# Reshaping a nanobody against a Sphingomonas DUF4440 protein

The target is a DUF4440 domain-containing protein from Sphingomonas.

Target sequence: MTPAESAIRTARLHWNAAISAGDVEGVVGPITRDCVLVPAGGEPLVGRPAIVRAWRRLLAEGGRFVREVERVEAGEGVAAEIGRWRSDAGLAGTYFAEWREGGEGWRCSRELYVQLEG

Starting nanobody, numbered sequentially along the chain: QVQLVESGGGLVQAGGSLRLSCAASGFTISKYATHWYRQAPGKEREWVAAISRSGDRTHYADSVKGRFTISRDNAKNTVYLQMNSLKPEDTAVYYCNVRKGILGSPEDDYWGQGTQVTVSS

Folding the sequences together gives this model.
Amino acid sequence: MTPAESAIRTARLHWNAAISAGDVEGVVGPITRDCVLVPAGGEPLVGRPAIVRAWRRLLAEGGRFVREVERVEAGEGVAAEIGRWRSDAGLAGTYFAEWREGGEGWRCSRELYVQLEG
Amino acid sequence: QVQLVESGGGLVQAGGSLRLSCAASGFTISKYATHWYRQAPGKEREWVAAISRSGDRTHYADSVKGRFTISRDNAKNTVYLQMNSLKPEDTAVYYCNVRKGILGSPEDDYWGQGTQVTVSS
Repeated sequence: MTPAESAIRTARLHWNAAISAGDVEGVVGPITRDCVLVPAGGEPLVGRPAIVRAWRRLLAEGGRFVREVERVEAGEGVAAEIGRWRSDAGLAGTYFAEWREGGEGWRCSRELYVQLEG
Repeated sequence: QVQLVESGGGLVQAGGSLRLSCAASGFTISKYATHWYRQAPGKEREWVAAISRSGDRTHYADSVKGRFTISRDNAKNTVYLQMNSLKPEDTAVYYCNVRKGILGSPEDDYWGQGTQVTVSS
């Protein structure tokens, strides 16, 4: 496992823990300022403020989900991640993410969700 | 056309019960998780309860736990909210909401028109 892959898997583990705890600050910390999140069945969320609003809504409604990393491919300062996600409301699917390495470590810059179940 | 229609609201005395229905037309509700929201006059809309598409998982706001039960009958394309031990604080317009996925904006959801629940002391 490369150092980049290890760092990204660790970041995702901490991110999942923040979601489980309903910790909004921990949930939005791993993203870049210009992050784009494409939710299943909705319009793209462009930038941190839109993504923060979506997370606050989900967590306030008691929603929880986990992401399970299947594969990370790291290049120079950029990485791609593929995985599966599952919610406690019976939704599930796959996701793709792009990570960028900066001065404070790796942060997620793109995340796209595909719903396959639920 | 896609519609959610709430019914079953009305006037009830404190301690009473009501059962709300949310009937879907123009789409299959069993493909989606469904939520109930409520909005009292002059207040923000607040989340009340959620049910998974199969019905095997339910979630409730703390203010209604133990008193309200969300359920679904997918063959009838309908979700229900059984409200027991009603309090004046439960007075609100109740809305049915269908989330099409995770992390979407509220503007991407399907919403019903609402049904009024009034609980008198």

Every structure and binding effect described here is a computed prediction, not a measurement.

## The three binding loops

Problem: True or false: p.Arg53Lys/p.Arg99Ile, in the binder's CDR2 and CDR3, strengthens predicted binding. The starting design has no reliable pose, so neither arginine has known partners.

Solution: False; predicted binding gets weaker. The variant has no settled pose either, leaving no contacts to explain the drop. The starting design remains the parent, the best so far.

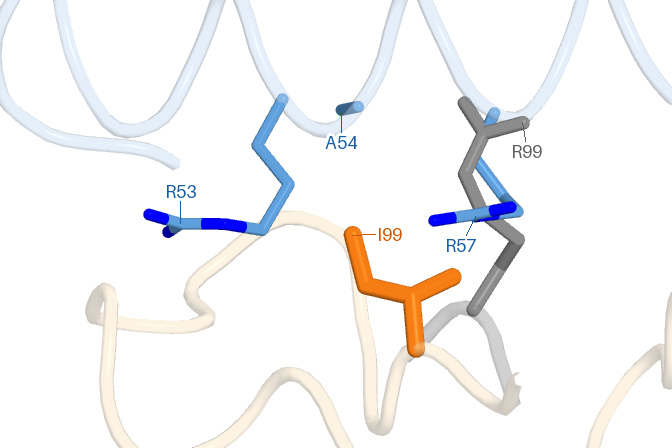
The p.Arg99Ile swap near target Arg53, Ala54 and Arg57, with the old binder laid onto the new pose; close-ups show old side chains gray, new ones orange and target residues blue. Dashes in these pictures mark polar contacts in a single prediction; the text follows the consensus of the predictions, so the two can differ.

Problem: I'm deciding whether to order p.Lys100Gly/p.Gly104Ser, which changes two CDR3 residues with no established contacts. Is it predicted to bind better or worse than the parent?

Solution: Neither; predicted binding is about the same. The pose stays uncertain, and neither swap is kept.

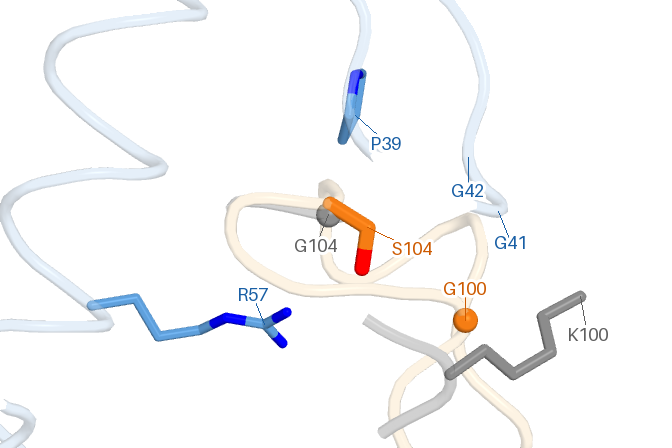
The p.Lys100Gly/p.Gly104Ser swaps with target Pro39, Gly41, Gly42 and Arg57.

Problem: What happens to predicted binding when the binder carries p.Ala33Ile/p.Ser105Arg, replacing small CDR1 and CDR3 residues whose partners are unknown?

Solution: Predicted binding improves, and a credible pose appears. Binder Ile33 packs against target Ala89 and Leu91, while binder Arg105 lies along target Glu43 and Leu45. The larger side chains plausibly reach surfaces the small ones cannot, though their contributions are inseparable. This becomes the parent.

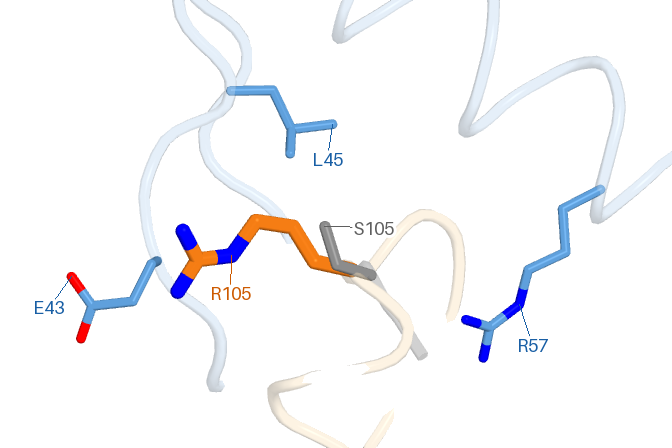
The p.Ser105Arg swap with target Glu43, Leu45 and Arg57.

## The hydrophobic pocket and its rim

Problem: Would p.His59Tyr/p.Leu103Phe be predicted to bind less well than the parent? In CDR2, His59 grazes target Glu61, Gly62 and Asp88. In CDR3, Leu103 sits among target Leu37, Ala54, Trp55, Leu58 and Phe65.

Solution: Yes, far less well in the prediction, and the pose becomes unreliable. A rigid phenyl ring may fit poorly in a pocket that accommodates leucine, but Tyr59 could also be responsible.

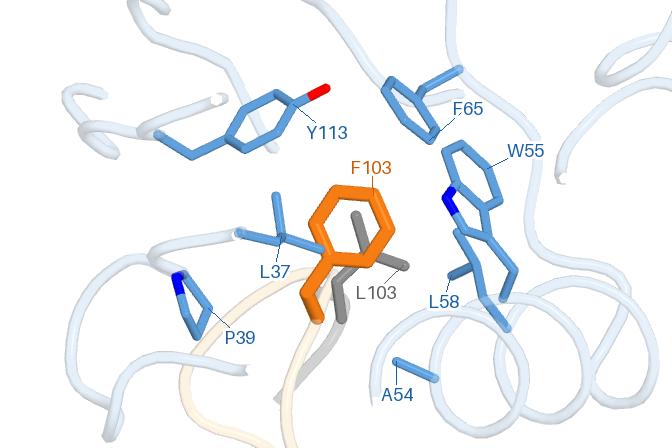
The p.Leu103Phe swap among target Leu37, Trp55, Leu58 and Phe65.

Problem: True or false: p.Arg57Ser/p.Asp109Ser strengthens predicted binding. The binder's Arg57, in CDR2, packs against target Asp88 and hydrogen-bonds to its backbone. Binder Asp109, in CDR3, forms a salt bridge with the target's own Arg57.

Solution: False; predicted binding gets much weaker, and no dependable pose remains. Serine may be too small to cover target Asp88, but the paired swaps leave the cause open.

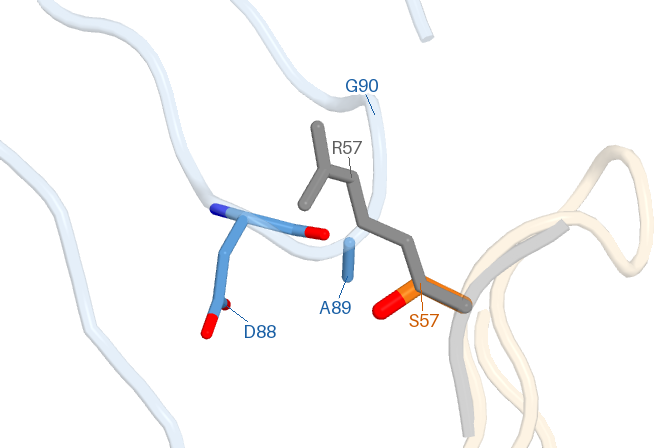
The p.Arg57Ser swap near target Asp88, Ala89 and Gly90, with the variant laid onto the earlier design's pose.

Problem: Before I order p.Arg99Pro/p.Arg105Ser, is it expected to bind better or worse than the parent? Binder Arg99 forms a salt bridge with target Glu61, though it also presses against the like-charged target Arg57. Binder Arg105 covers target Glu43 and Leu45.

Solution: Worse; predicted binding drops and the pose is uncertain. Neither replacement has arginine's reach or charge, and proline may also distort CDR3.

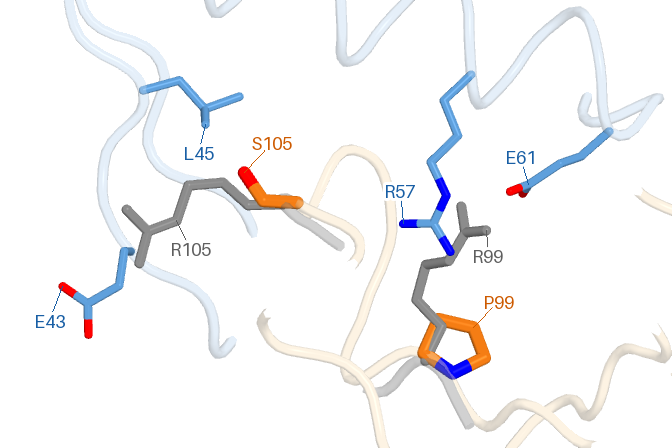
The p.Arg99Pro/p.Arg105Ser swaps with target Glu43, Leu45, Arg57 and Glu61.

Problem: What happens to modelled binding with p.Arg57Lys/p.Leu103Gln? Binder Arg57 touches target Asp88, and binder Leu103 occupies the pocket around target Trp55 and Phe65.

Solution: Predicted binding deteriorates sharply, with no trustworthy pose. Burying a polar amide among hydrophobic side chains is a likely cost, although the lysine is not tested separately.

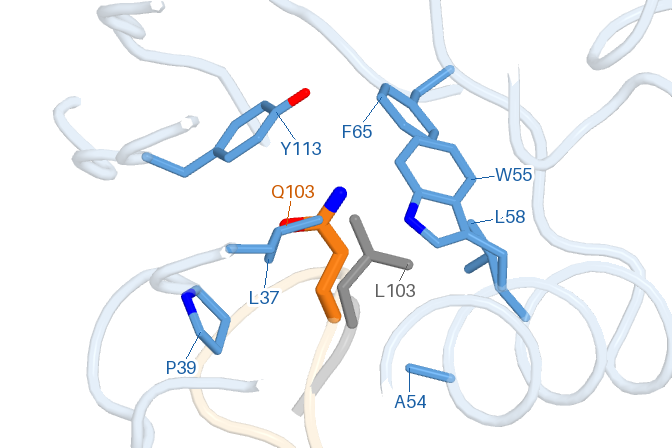
The p.Leu103Gln swap among target Leu37, Trp55, Leu58 and Phe65.

Problem: Would p.Arg57Val/p.Gly104Thr be expected to bind less well than the parent? Binder Arg57 hydrogen-bonds to the backbone of target Asp88, while Gly104 in CDR3 only brushes target Pro39 and Arg57.

Solution: No, it is predicted to bind far better, and it becomes the parent. Binder Val57 still packs against target Asp88. Thr104 rests on target Pro39, and its backbone hydrogen-bonds to target Arg57. Elsewhere, binder Arg53 gains hydrogen bonds to the backbone of target Ala89 and Gly90, and binder His59 gains one to Gly62. The two compact, branched side chains may together seat the loops more closely.

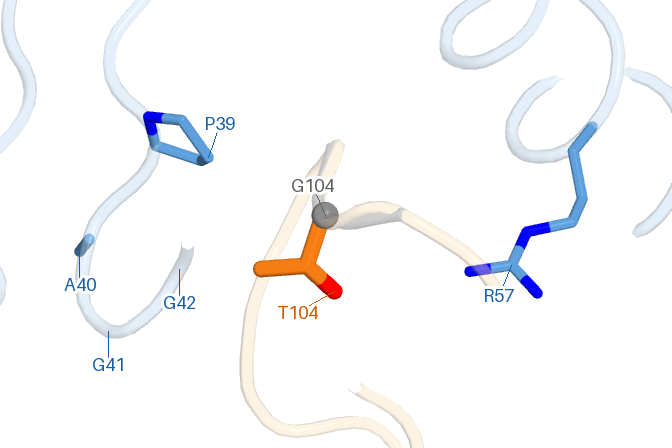
The p.Gly104Thr swap with target Pro39, Ala40, Gly41, Gly42 and Arg57.

## The edge around target Ala89 and the pocket beside it

Problem: True or false: p.Arg53Asn/p.Val57Ile strengthens predicted binding. Besides bonding to target Ala89 and Gly90, binder Arg53 packs against Gly90, Leu91 and Gly118. Binder Val57 touches target Asp88.

Solution: False; predicted binding gets weaker. Asn53 offers just a hydrogen bond to the backbone of target Gly118, Ile57 shifts to target Ala89, and binder His59 loses target Gly62. Asparagine is probably too short to cover this edge as arginine does.

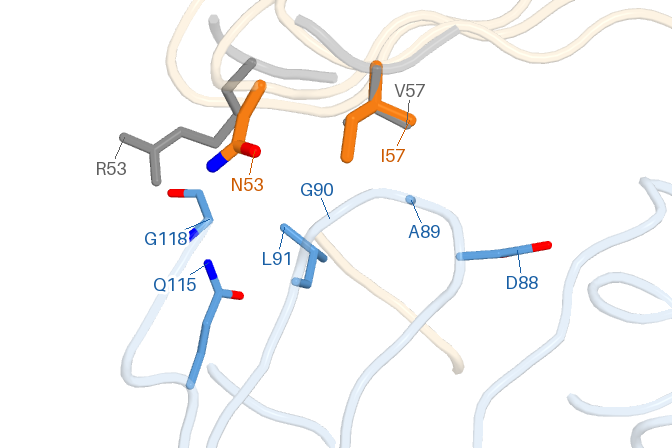
The p.Arg53Asn/p.Val57Ile swaps near target Asp88, Ala89, Gly90, Leu91 and Gly118, with the old binder laid onto the new pose.

Problem: I'm weighing p.Leu103Phe/p.Asp108Ser. Binder Leu103 fills the pocket, and Asp108 in CDR3 hydrogen-bonds to the backbone of target Glu43. Is predicted binding better or worse than the parent's?

Solution: Much worse, by prediction. Phe103 reaches target Pro39 and Tyr113 but loses Ala54, while Ser108 makes no lasting contact. Binder Arg53 also slips off target Leu91. The ring may displace its neighbors, and the lost hydrogen bond may add to the cost.

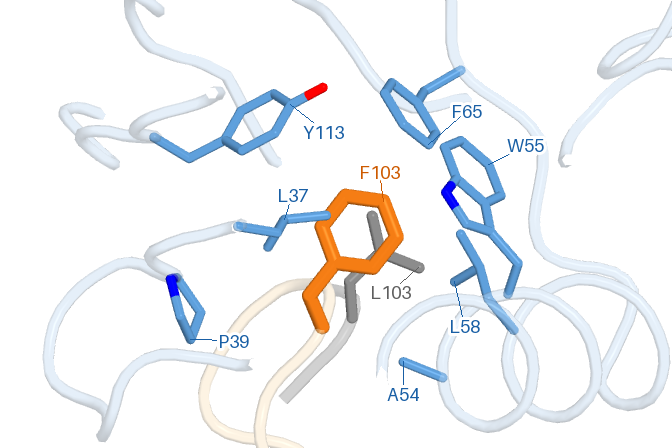
The p.Leu103Phe swap with target Pro39, Ala54, Trp55 and Tyr113.

Problem: What happens to computed binding with p.Ile102Tyr/p.Asp109Tyr? In CDR3, Ile102 nestles against target Leu58, Phe65, Trp85, Ser87 and Leu91, and Asp109 pairs with target Arg57.

Solution: Predicted binding deteriorates badly, and the pose is no longer credible. Tyrosine may be too long and polar for the mostly hydrophobic recess around position 102, though either ring could be at fault.

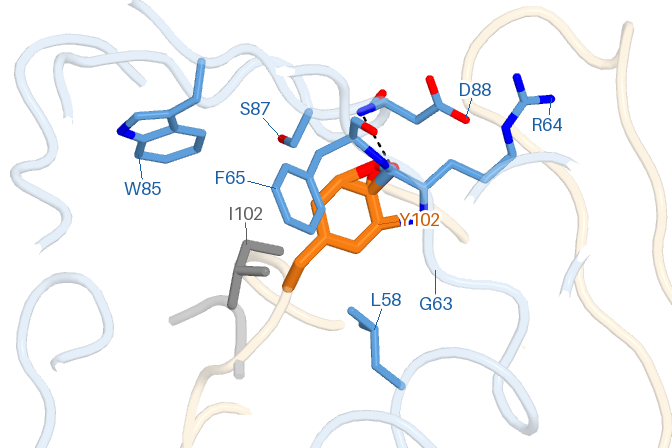
The p.Ile102Tyr swap with target Leu58, Phe65, Trp85 and Ser87.

Problem: Would p.Ile33Ser/p.Leu103Phe be predicted to bind less well than the parent? Binder Ile33 covers target Ala89 and Leu91, and Leu103 is in its pocket.

Solution: Yes, predicted binding is far weaker. Ser33 has no steady partner, binder Ser52 and Arg53 lose their hold on target Ala89, and Phe103 again trades target Ala54 for Pro39 and Tyr113. Phe103 has now fared badly beside three different swaps, which suggests that the pocket prefers leucine.

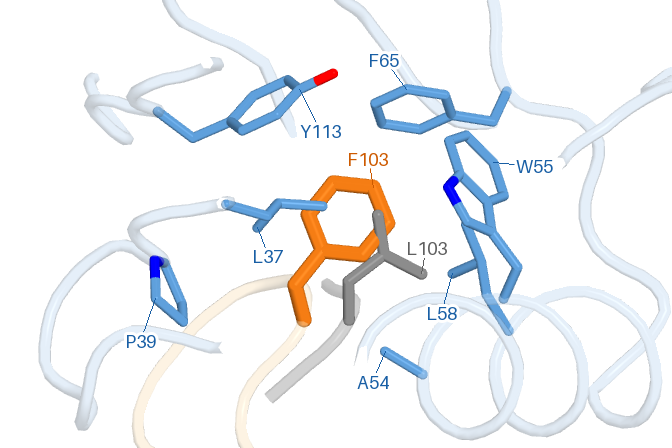
The p.Leu103Phe swap with target Leu37, Pro39, Phe65 and Tyr113.

## The target's helix and the loop around Gly41

Problem: True or false: p.Arg99Ser/p.Pro106Ile strengthens predicted binding. Binder Arg99 pairs with target Glu61 and touches target Arg57, while Pro106 in CDR3 rests on target Arg53 and Arg57.

Solution: False; predicted binding gets weaker. Ser99 only skims target Arg57, and Ile106 keeps that residue but loses target Arg53. Binder Tyr37 and Asn97 gain hydrogen bonds to target Arg57, while binder Thr104 loses its own. The missing salt bridge and a less rigid loop could both contribute.

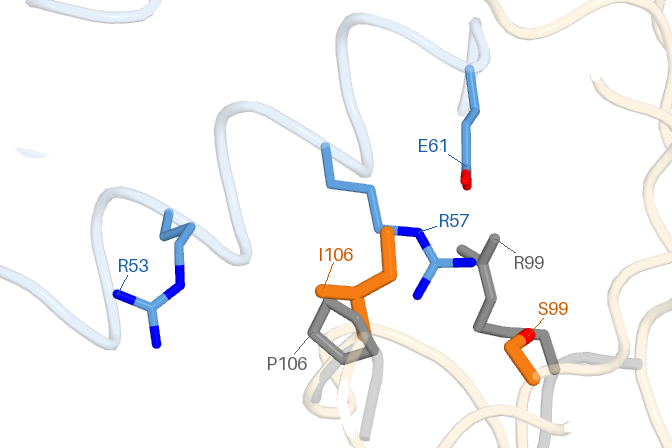
The p.Arg99Ser/p.Pro106Ile swaps with target Arg53, Arg57 and Glu61.

Problem: If I order p.Arg105Trp/p.Pro106Ile, is it expected to bind better or worse than the parent? Binder Arg105 lies on target Glu43 and Leu45, and Pro106 on target Arg53 and Arg57.

Solution: Worse; predicted binding drops steeply. Trp105 leaves target Glu43, packs against Leu45, Ala50, Arg53 and Ala54, and hydrogen-bonds to the Ala50 backbone. Ile106 retains only target Arg57. The wider contact does not explain the fall; losing the positive charge near Glu43, or the proline, might.

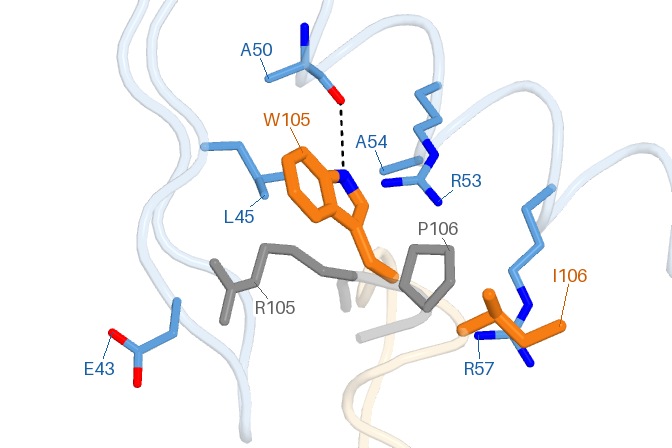
The p.Arg105Trp/p.Pro106Ile swaps with target Glu43, Leu45, Ala50, Arg53 and Arg57.

Problem: What happens to modelled binding with p.Lys100Leu/p.Asp109Gly? Binder Lys100 hardly reaches target Ala40 and Gly41, while Asp109 holds its salt bridge to target Arg57.

Solution: Predicted binding improves, giving a new parent. Leu100 packs against target Gly41, and Gly109 has no regular contact. Binder Thr104 and Asp108 gain packing on target Gly42 and Glu43 respectively, though binder Ile102 loses Ser87 and Leu91. A closer fit along the glycine-rich loop apparently outweighs the lost salt bridge.

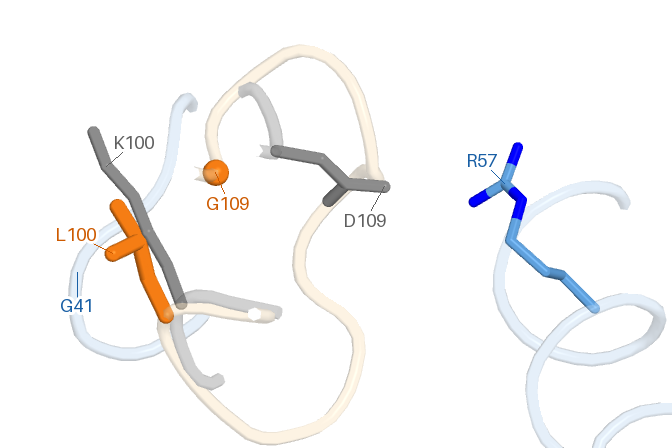
The p.Lys100Leu/p.Asp109Gly swaps with target Gly41 and Arg57.

## The arginines around the rim

Problem: Would p.Arg53Leu/p.Arg105Asp be expected to bind less well than the parent? Binder Arg53 bonds to target Ala89 and Gly90 and covers Leu91, while Arg105 covers target Glu43 and Leu45.

Solution: Yes, much less well in the prediction. Leu53 keeps the backbone bond to target Ala89 and touches Leu91 and Gly118, but loses Gly90. Asp105 only grazes target Arg57, and binder Thr104 lifts off Pro39 and Gly42. Leucine lacks a side-chain hydrogen-bond donor, and aspartate may be repelled by target Glu43.

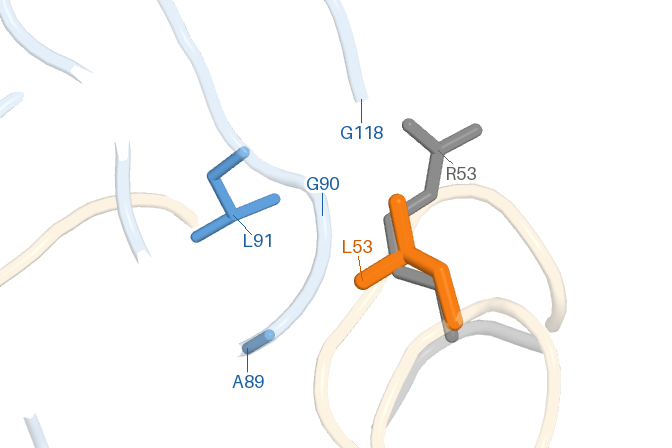
The p.Arg53Leu swap with target Ala89, Gly90, Leu91 and Gly118.

Problem: True or false: p.Val57Ile/p.Arg99Lys strengthens predicted binding. Binder Val57 now only brushes target Asp88, and Arg99 forms its salt bridge with target Glu61.

Solution: False; predicted binding gets weaker. Ile57 packs against target Asp88, but Lys99 scarcely reaches Glu61. Charge alone may not replace arginine's length and geometry, although Ile57 has also appeared in another variant predicted to be weaker.

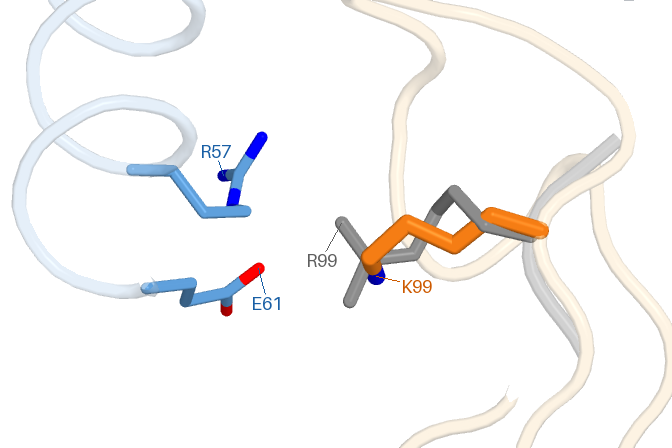
The p.Arg99Lys swap with target Arg57 and Glu61.

## The whole interface

The best design carries p.Ala33Ile/p.Arg57Val/p.Lys100Leu/p.Gly104Thr/p.Ser105Arg/p.Asp109Gly. It has a confidently modelled interface and is predicted to bind far better than the start.

Its sequence: QVQLVESGGGLVQAGGSLRLSCAASGFTISKYITHWYRQAPGKEREWVAAISRSGDVTHYADSVKGRFTISRDNAKNTVYLQMNSLKPEDTAVYYCNVRLGILTRPEDGYWGQGTQVTVSS

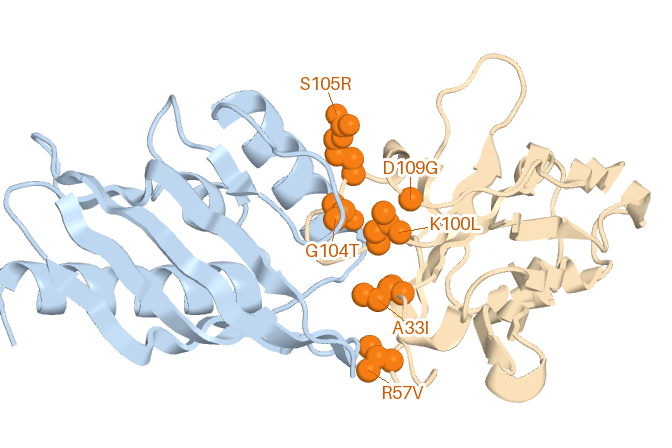
The final complex, with the target pale blue, the binder pale orange and side chains that differ from the start as orange spheres.

Because the swaps come in pairs, each preference is an inference. At the center, the predictions favor aliphatic side chains at binder positions 102 and 103, Ile and Leu, against the hydrophobic surface around target Trp55, Leu58, Phe65 and Trp85. Binder Ile33 covers target Ala89 and Leu91, while Leu100 and Thr104 fit the loop from target Pro39 to Gly42.

Around the rim, they favor arginine at binder position 53 for the target's Ala89–Gly90 backbone, at 99 for Glu61, and at 105 for Glu43 and Leu45. Binder Val57, Pro106 and Asp108 are worth keeping, whereas the salt bridge from position 109 appears dispensable.

They disfavor aromatic rings at binder positions 102, 103 and 105, polar residues at 33 and 103, and shorter substitutes for those three arginines.